User: The target is a dinitrogenase iron-molybdenum cofactor biosynthesis domain-containing protein from Thermoprotei, and the binder is a nanobody. I want to learn what makes a design better against it. Residues are numbered straight along each chain, not by an antibody scheme.
Target sequence: MSRYVRTLLPTYQPGGLKAKVYPHWRDSPTFTKVCLSKEGVRCVRSFKLASDELLVELIKREGVNYVIALSLSTRALELLTNLGVKVLTGKFSTVEEALRKFKEGKLFLLTLNKVRIGGLPLDP
Starting binder sequence: EVQLVESGGGLVQAGDSLRLSCTASGRTLDTAVVAWFRQAPGKEREFVSVIVEVLGRTDYADSVRGRFSISADSAKNTVYLQMNSLKPEDTAVYYCAVNPAIIGPGFPRPSAYDHWGQGTQVTVSS

Backbone model:
């Protein structure tokens, strides 16, 4: 049983907690994984990925629960949803700010054809 | 399928305490958003308290803040609501509700929750 929630964010190099979140999921130069628990941040890792196939493998291998991003395509949202990943968006600049808002419940869930509490319509 | 069972309700006098339990099967509660709601006769369900155990987050409706405390026992897959200094206006059916995703702030809306227990009656006499 995992006691962590595992998040993945697209980030500018070099990634990490202080990195700025990259505005577009697909073209991100790095991805930052952060594990969260009630004791705080329990892991931080950064990855440079060359393809969607490697990103899918990473998500599965690392057990990613949530993606937190500023924007992503309908295709990317569909891919992540099919992998069982919840995609959240909101207003933030850095990984630390995004994670603070995640812990405070201030992010919005993106879905393909349904608005949930806090969700916003998708922009194709 | 997720099933939630509340227990611990009963008839008590004003000033008494009660502890409600919500035990889940089919899903672990420690990575979910778990909330208590209550419904008094003739009224809509109202938010009482919420916990996200994996993140150490709790929150309360203003009407119960300072009197009620929410907690979890991950080993028993159970969430508790400790209700102290009970008042007649706390009389209601209390419901446990779960959303498996961590979304939205403070979740006062019943529509945010996917699974609900059957409820347990709390009656506070003056």
């Amino acid at each position: 049983m995992s006691r962590y929630v595992r998040t993945l964010l697209p980030t500018y190099q070099p990634g990490g907690l202080k990195a700025k979140v990259y505005p577009h999921w697909r073209d991100s130069p790095t991805f930052t994984k952060v594990c969260l628990s009630k004791e705080g941040v329990r892991c931080v890792r950064s990855f440079k990925l060359a393809s969607d196939e490697l990103l899918v493998e990473l998500i599965k291998r690392e057990g990613v629960n949530y993606v937190i991003a500023l924007s992503l395509s309908t295709r990317a949202l569909e891919l992540l949803t099919n992998l069982g990943v919840k995609v959240l968006t909101g207003k933030f600049s850095t990984v630390e700010e995004a994670l603070r808002k995640f812990k405070e419940g201030k992010l919005f869930l993106l879905t393909l054809n349904k608005v949930r509490i806090g969700g916003l319509p998708l922009d194709p | 399928e997720v099933q939630l069972v509340e227990s611990g309700g009963g008839l008590v006098q004003a000033g008494d305490s009660l502890r409600l339990s919500c035990t889940a099967s089919g899903r672990t509660l420690d990575t979910a958003v778990v909330a208590w709601f209550r419904q008094a006769p003739g009224k809509e369900r109202e938010f009482v308290s919420v916990i996200v155990e994996v993140l150490g987050r709790t929150d309360y409706a203003d009407s119960v803040r300072g009197r009620f405390s929410i907690s979890a026992d991950s080993a028993k897959n159970t969430v508790y609501l400790q209700m102290n200094s009970l008042k007649p206006e706390d009389t209601a059916v209390y419901y446990c509700a779960v959303n498996p995703a961590i979304i939205g702030p403070g979740f006062p809306r019943p529509s945010a929750y996917d699974h609900w227990g059957q409820g347990t009656q709390v009656t506070v006499s003056s």
Where does the nanobody sit?

Model: On a patch made of target strands, a short helix (F102, K103, E104) and nearby loops. It mixes greasy residues such as L36, F102, F108 and L109 with basic ones such as R3, K38, K86, K103 and K106. The structures and the binding outcomes discussed here all come from computer models, so none of them should be taken as laboratory results.

User: Which binder residues make the contacts at the start?

Model: Two loops do most of the work. In CDR2, E53 forms a salt bridge with target K38, V54 packs against R3, Y4 and V5 and pairs backbone to backbone with K38, L55 covers L36, F102 and K103, and R57 reaches the backbone of E104. In CDR3, A101 rests on K86, I102 on Y66 and F102, and I103 on L109. I102's backbone also hydrogen-bonds to Y66.

User: Take D30->F/G104->S, one mutation in CDR1 and one in CDR3. I'm curious whether it holds the target more firmly than the starting design.

Model: No, less firmly, by prediction. In the starting design, binder D30 only grazes target M1 and S2, and G104 lightly touches G105 and L107. With both mutations, the model gives no reliable placement for either new side chain. Phenylalanine does remove a negative charge close to a basic part of the target, which may hurt, but the two changes can't be separated. The starting design remains the running best.

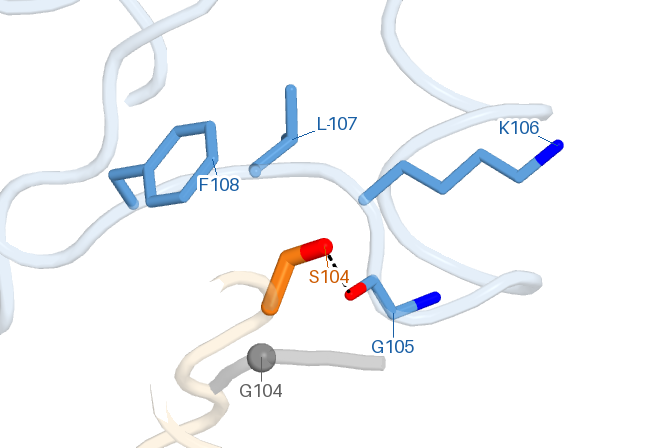
Close-up of G104->S near target G105, K106, L107 and F108, with the old side chain gray, the new one orange and the target's residues blue. Each close-up shows one of several predicted models, with close polar atoms joined by dashes; some don't hold up in repeat predictions, and the text doesn't count them.

User: Next, R57->Y/I102->F. Does this candidate bind more tightly or more loosely than the running best?

Model: More loosely, the model predicts. R57 hydrogen-bonds through its side chain to the backbone of target E104 and packs on that residue, while I102 packs on Y66 and F102. Neither replacement gets a trustworthy position. Tyrosine lacks arginine's positive charge, which probably suited the acidic E104, though I102->F may share the blame. The running best is unchanged.

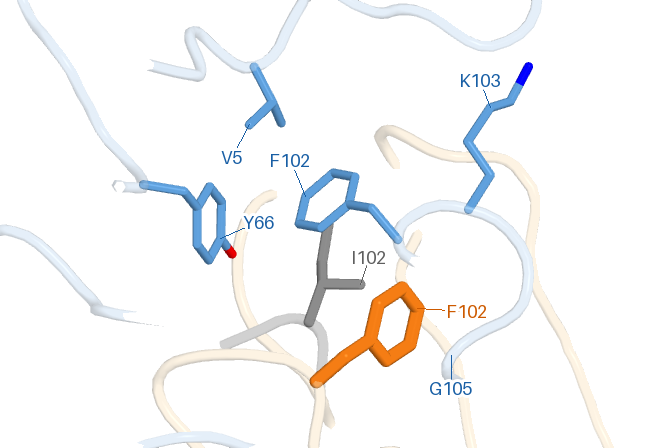
Close-up of I102->F near target V5, Y66, F102, K103 and G105.

User: Is P105->A/D114->A, with both mutations in CDR3, an improvement over the running best?

Model: Yes, a predicted improvement. P105 only brushes target G105 and K106 beforehand. As alanine, it pairs backbone to backbone with G105 and packs on F108. D114 gives up a faint touch on R116 and gains nothing steady in return. The new contacts are all at position 105, where a small, nonpolar alanine plausibly suits F108, but no candidate tests either mutation alone. Both carry forward, so the running best now has A105 and A114.

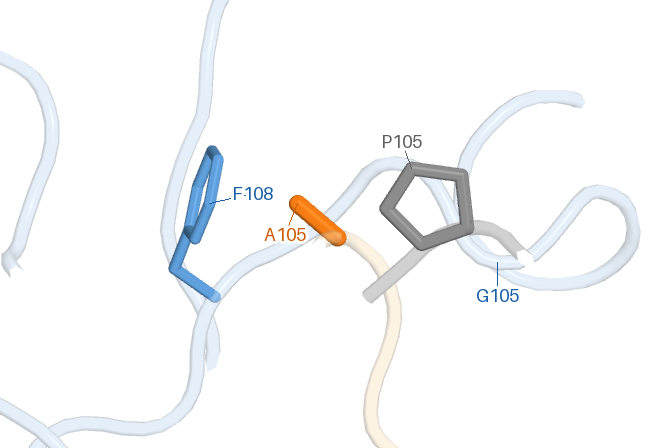
Close-up of P105->A near target G105 and F108, with the old binder laid onto the new pose.

User: Characterise the binding outcome of T31->K/G104->L.

Model: Strongly impaired binding, by prediction. In the running best, T31 scarcely meets target Y66, while G104 pairs backbone to backbone with L107. The model can't place the lysine or the leucine with confidence. Leucine brings bulk where glycine has no side chain, which may crowd that close backbone contact, though T31->K could also contribute. Both mutations are dropped.

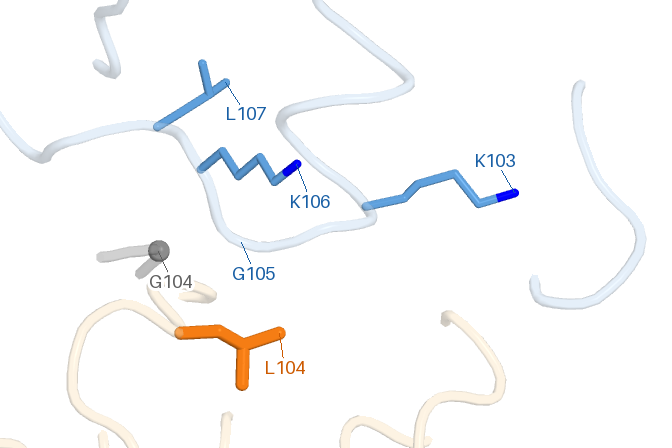
Close-up of G104->L near target K103, G105, K106 and L107.

User: What's the likely effect of R57->Y/R109->K?

Model: Likely a large loss in binding. R57 again starts with its side-chain hydrogen bond to the backbone of target E104, and R109 has no steady contact to lose. Neither new residue is placed reliably. Because R109->K keeps the positive charge, the loss of arginine at 57 looks the likelier cause, but that is an inference from a paired change. The running best stays as it was.

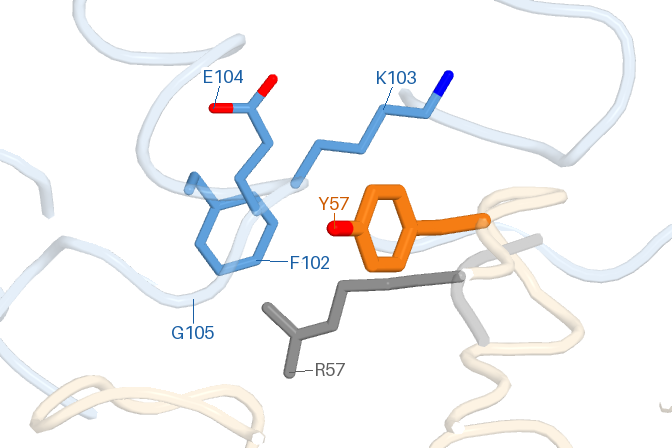
Close-up of R57->Y near target F102, K103, E104 and G105.

User: Now A105->K/G106->R, side by side in CDR3. Does it leave the target bound more firmly than the running best does?

Model: No, far less firmly, according to the prediction. A105 has its backbone pairing with target G105 and its packing on F108, while G106 makes no steady contact. Both new side chains are left without a dependable position. They add two positive charges beside target K103 and K106, so repulsion between like charges is a reasonable inference. Neither is kept.

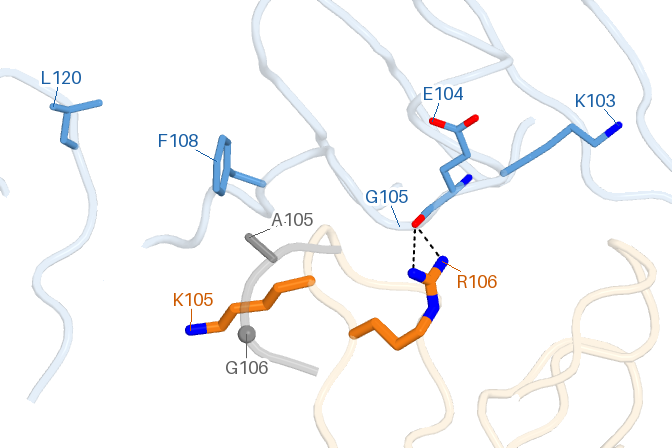
Close-up of A105->K/G106->R near target K103, E104, G105, F108 and L120.

User: The same two positions, without added charge: A105->S/G106->L. Tighter or looser than the running best?

Model: Much looser, in the model's estimate. The same A105 contacts with target G105 and F108 are at stake, and again neither replacement settles convincingly. Serine is more polar than alanine and may suit F108 less well, but the contacts don't explain so large a drop, nor which mutation causes it. The running best keeps A105 and G106.

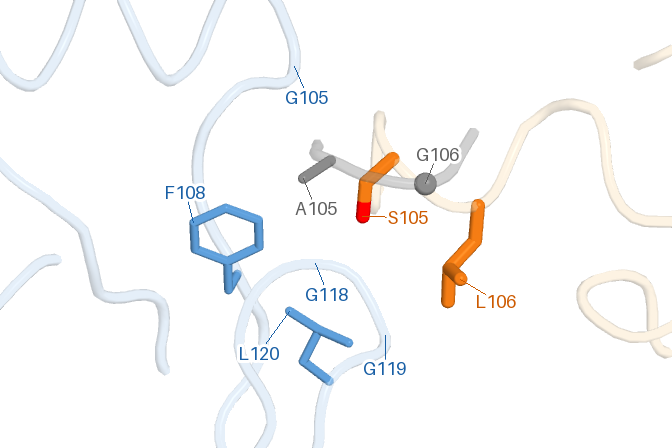
Close-up of A105->S/G106->L near target G105, F108, G118, G119 and L120.

User: Moving to CDR2, is the E53->N/L55->Y candidate an improvement over the running best?

Model: No, it's a long step backward, by prediction. E53 holds a salt bridge with target K38, and L55 packs on F102 and K103. The model is unsure where either new side chain goes. Asparagine carries no charge, so it can't replace the salt bridge, which probably matters here. How much L55->Y adds to the damage is unknown. Both mutations are discarded.

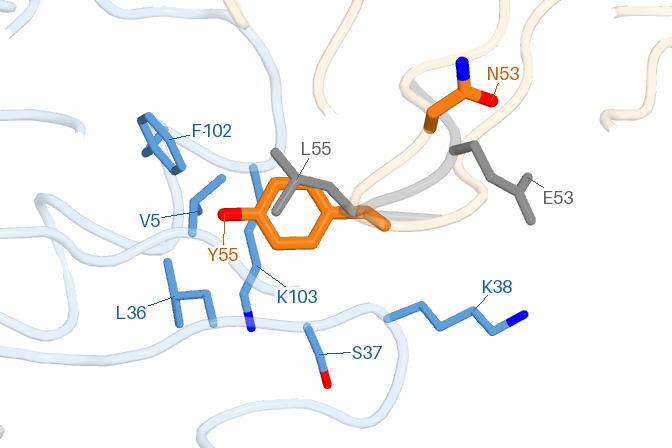
Close-up of L55->Y/E53->N near target V5, L36, S37, K38, F102 and K103.

User: Characterise the binding outcome of A105->P/G106->E, which puts the original proline back at 105.

Model: Greatly improved binding, by prediction. P105 gives up alanine's backbone pairing with target G105 but packs on both K106 and F108. E106 lightly touches L107 and L109, where G106 had no steady contact, and binder R57 now also packs on G105. A negative charge plausibly suits this lysine-rich edge, though the pair was not split. Both carry forward, so the running best has P105, E106 and A114.

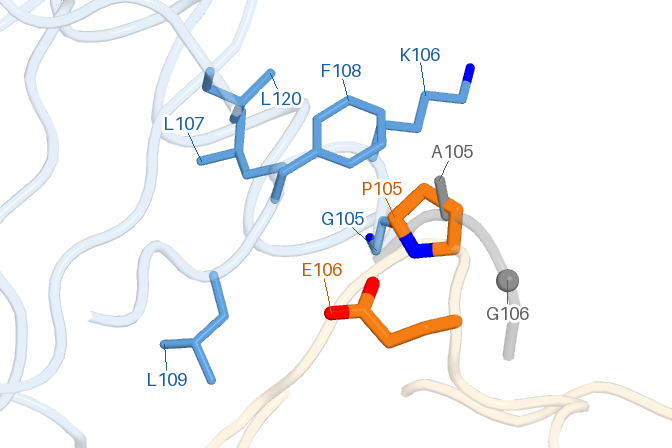
Close-up of A105->P/G106->E near target G105, K106, L107, F108, L109 and L120.

User: What's the likely effect of E53->W/A101->V?

Model: Likely a large loss in binding. The running best has E53 in its salt bridge with target K38 and A101 packed on K86. Neither tryptophan nor valine is placed with any certainty. Tryptophan is big and uncharged, so it can't make that salt bridge, which may be the main cost; the effect of A101->V is unresolved. The running best stands.

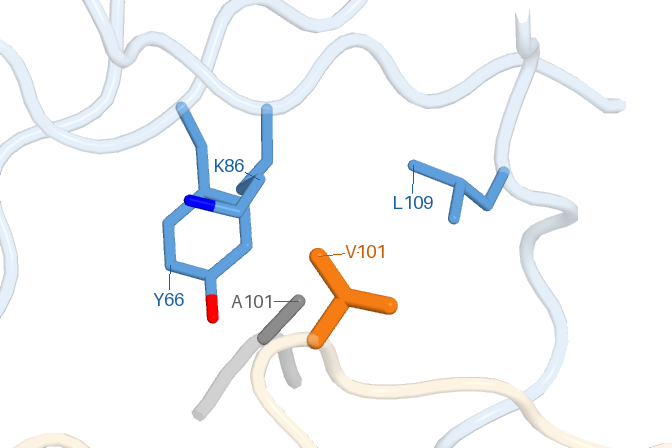
Close-up of A101->V near target Y66, K86 and L109.

User: I'm curious about T28->R/E106->S. Does it grip the target more firmly than the running best?

Model: No, far less firmly, the model predicts. T28 had a slight touch on target R3, and E106 slight touches on L107 and L109. Arginine and serine make no steady contact, and binder R57 loses its packing on G105. Serine is shorter than glutamate and uncharged, which may explain part of the fall, but T28->R also puts a positive charge near R3. Neither mutation is kept.

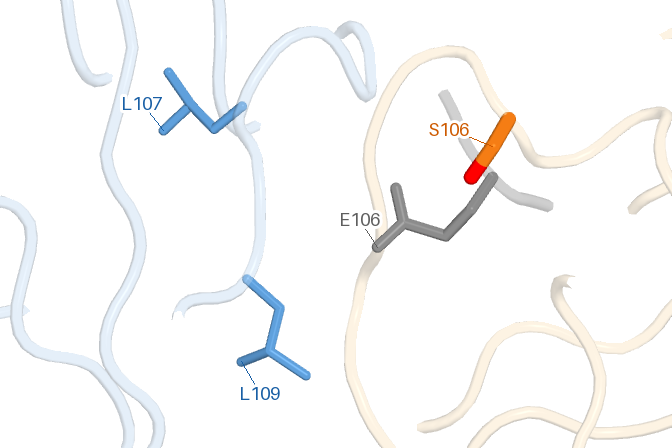
Close-up of E106->S near target L107 and L109.

User: Does V33->T/F107->H bind more tightly or more loosely than the running best? One mutation is in CDR1, the other in CDR3.

Model: More tightly, by prediction. Neither position has steady target contact before or after, so any benefit must be indirect. Elsewhere, L55 now packs on target L36 as well, and R57's side chain hydrogen-bonds to the backbone of F102 and K103. The contacts don't show how the two mutations bring this about, or which matters. Both carry forward, adding T33 and H107 to the running best.

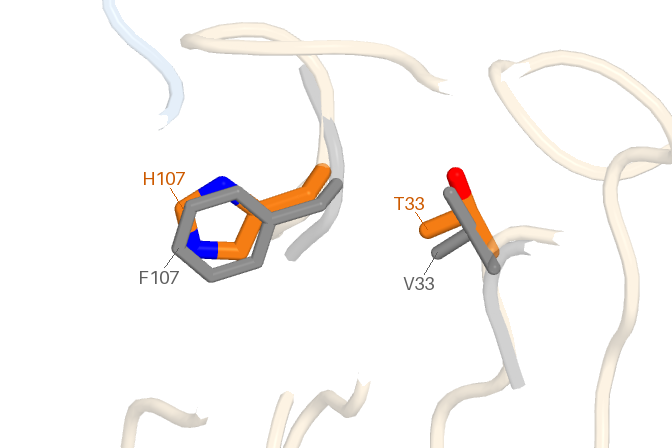
Close-up of V33->T/F107->H, with no target residue near enough to be drawn.

User: Is G56->L/I102->G an improvement over the running best?

Model: No, it's a big step backward in the prediction. G56 only skims target K38, whereas I102 packs on Y66 and F102 and hydrogen-bonds to Y66 through its backbone. Neither new residue has a reliable position. Glycine has no side chain to cover those aromatic residues, a likely cost, though G56->L may do harm too. Both are dropped.

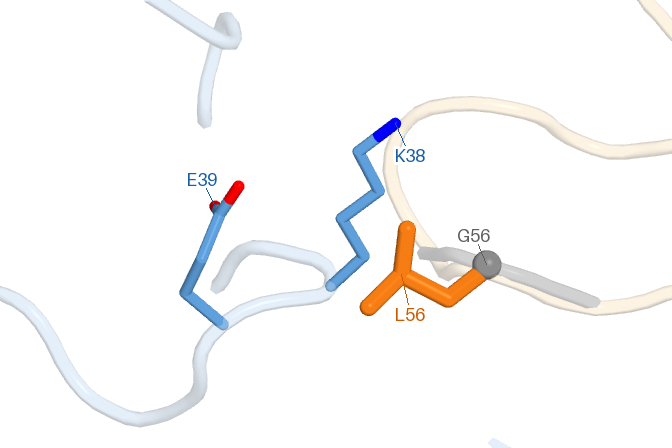
Close-up of G56->L near target K38 and E39, with the variant laid onto the earlier design's pose.

User: Characterise the binding outcome of P105->V/E106->D.

Model: Severely impaired binding, by prediction. In the running best, P105 packs on target K106 and F108, while E106 packs on F108 and its side chain hydrogen-bonds to the backbone of L109. V105 and D106 keep only light touches around G105 and K106, and R57 loses its bonds to the backbone of F102 and K103 and its packing on G105. Aspartate has glutamate's charge but a shorter side chain, so reach may matter as well as charge. P105->V clouds that reading. The running best is unchanged.

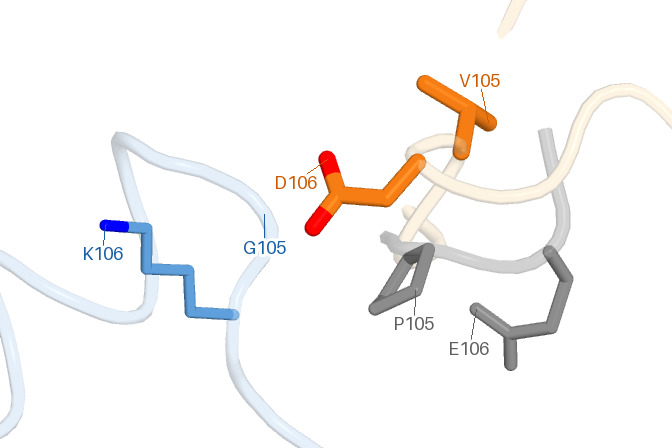
Close-up of P105->V/E106->D near target G105 and K106, with the old binder laid onto the new pose.

User: What's the likely effect of T33->V/E106->G, which reverses one earlier mutation and empties position 106?

Model: Likely a large loss in binding. Position 33 has no steady contact either way. G106 loses E106's packing on target F108 and its bond to the L109 backbone. R57 also loses its bond to the F102 backbone and its packing on G105, and P105 its packing on K106. Having no side chain at 106 is the plainest explanation, though T33->V can't be ruled out. T33 and E106 stay.

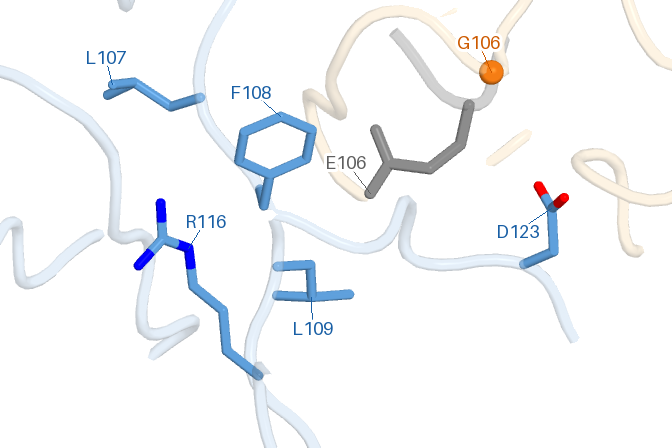
Close-up of E106->G near target L107, F108, L109, R116 and D123.

User: And V54->T/G104->L: is the target held more firmly than by the running best?

Model: No, far less firmly, by prediction. V54 packs on target R3, Y4 and V5 and pairs backbone to backbone with K38, as G104 does with L107. Neither replacement is confidently placed. Leucine's bulk at 104 again may be the problem, but threonine is also more polar than valine, and the two aren't separated. Neither mutation is kept.

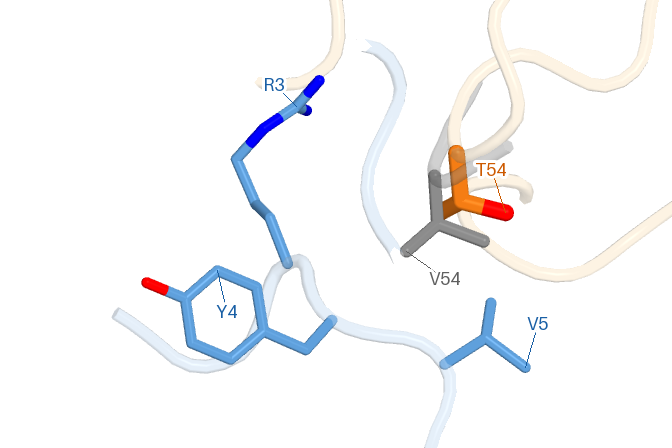
Close-up of V54->T near target R3, Y4 and V5.

User: Which design finishes as the overall best?

Model: The running best with T33, E106, H107 and A114, and with the original P105. It is predicted to bind far better than the starting design, and its modelled interface is a confident one.
Final binder sequence: EVQLVESGGGLVQAGDSLRLSCTASGRTLDTATVAWFRQAPGKEREFVSVIVEVLGRTDYADSVRGRFSISADSAKNTVYLQMNSLKPEDTAVYYCAVNPAIIGPEHPRPSAYAHWGQGTQVTVSS

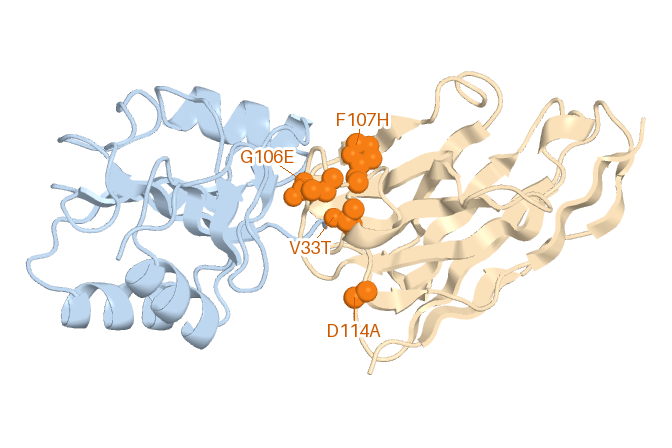
The whole final complex, with the target pale blue, the binder pale orange and the side chains that differ from the start shown as orange spheres.

User: So what does this target want from a binder?

Model: The predictions favor charge matched to charge around a greasy core. In CDR2, they favor an acid at 53 for target K38, valine at 54 beside R3, Y4 and V5, leucine at 55 over L36 and F102, and arginine at 57, reaching the backbone of F102 and K103. In CDR1, D30 ends up in a salt bridge with R3.

In CDR3, they favor small A101 on K86 and L109, isoleucine at 102 and 103 against Y66, F102 and L109, and glycine at 104, where the backbone pairs with L107. Proline at 105 packs on K106 and F108. Alanine there also worked in an earlier background, so proline isn't the only option. Glutamate at 106 combines charge with reach: serine, aspartate and glycine all fared far worse in its place, each alongside another mutation.

What to avoid, on these predictions, is extra positive charge near K103 and K106, bulk at 104, and loss of the charged side chains at 53 and 57. T33, H107 and A114 came with gains but make no steady contact, so their roles remain unclear. Since every candidate changed two residues at once, these are preferences to test one mutation at a time, not settled rules.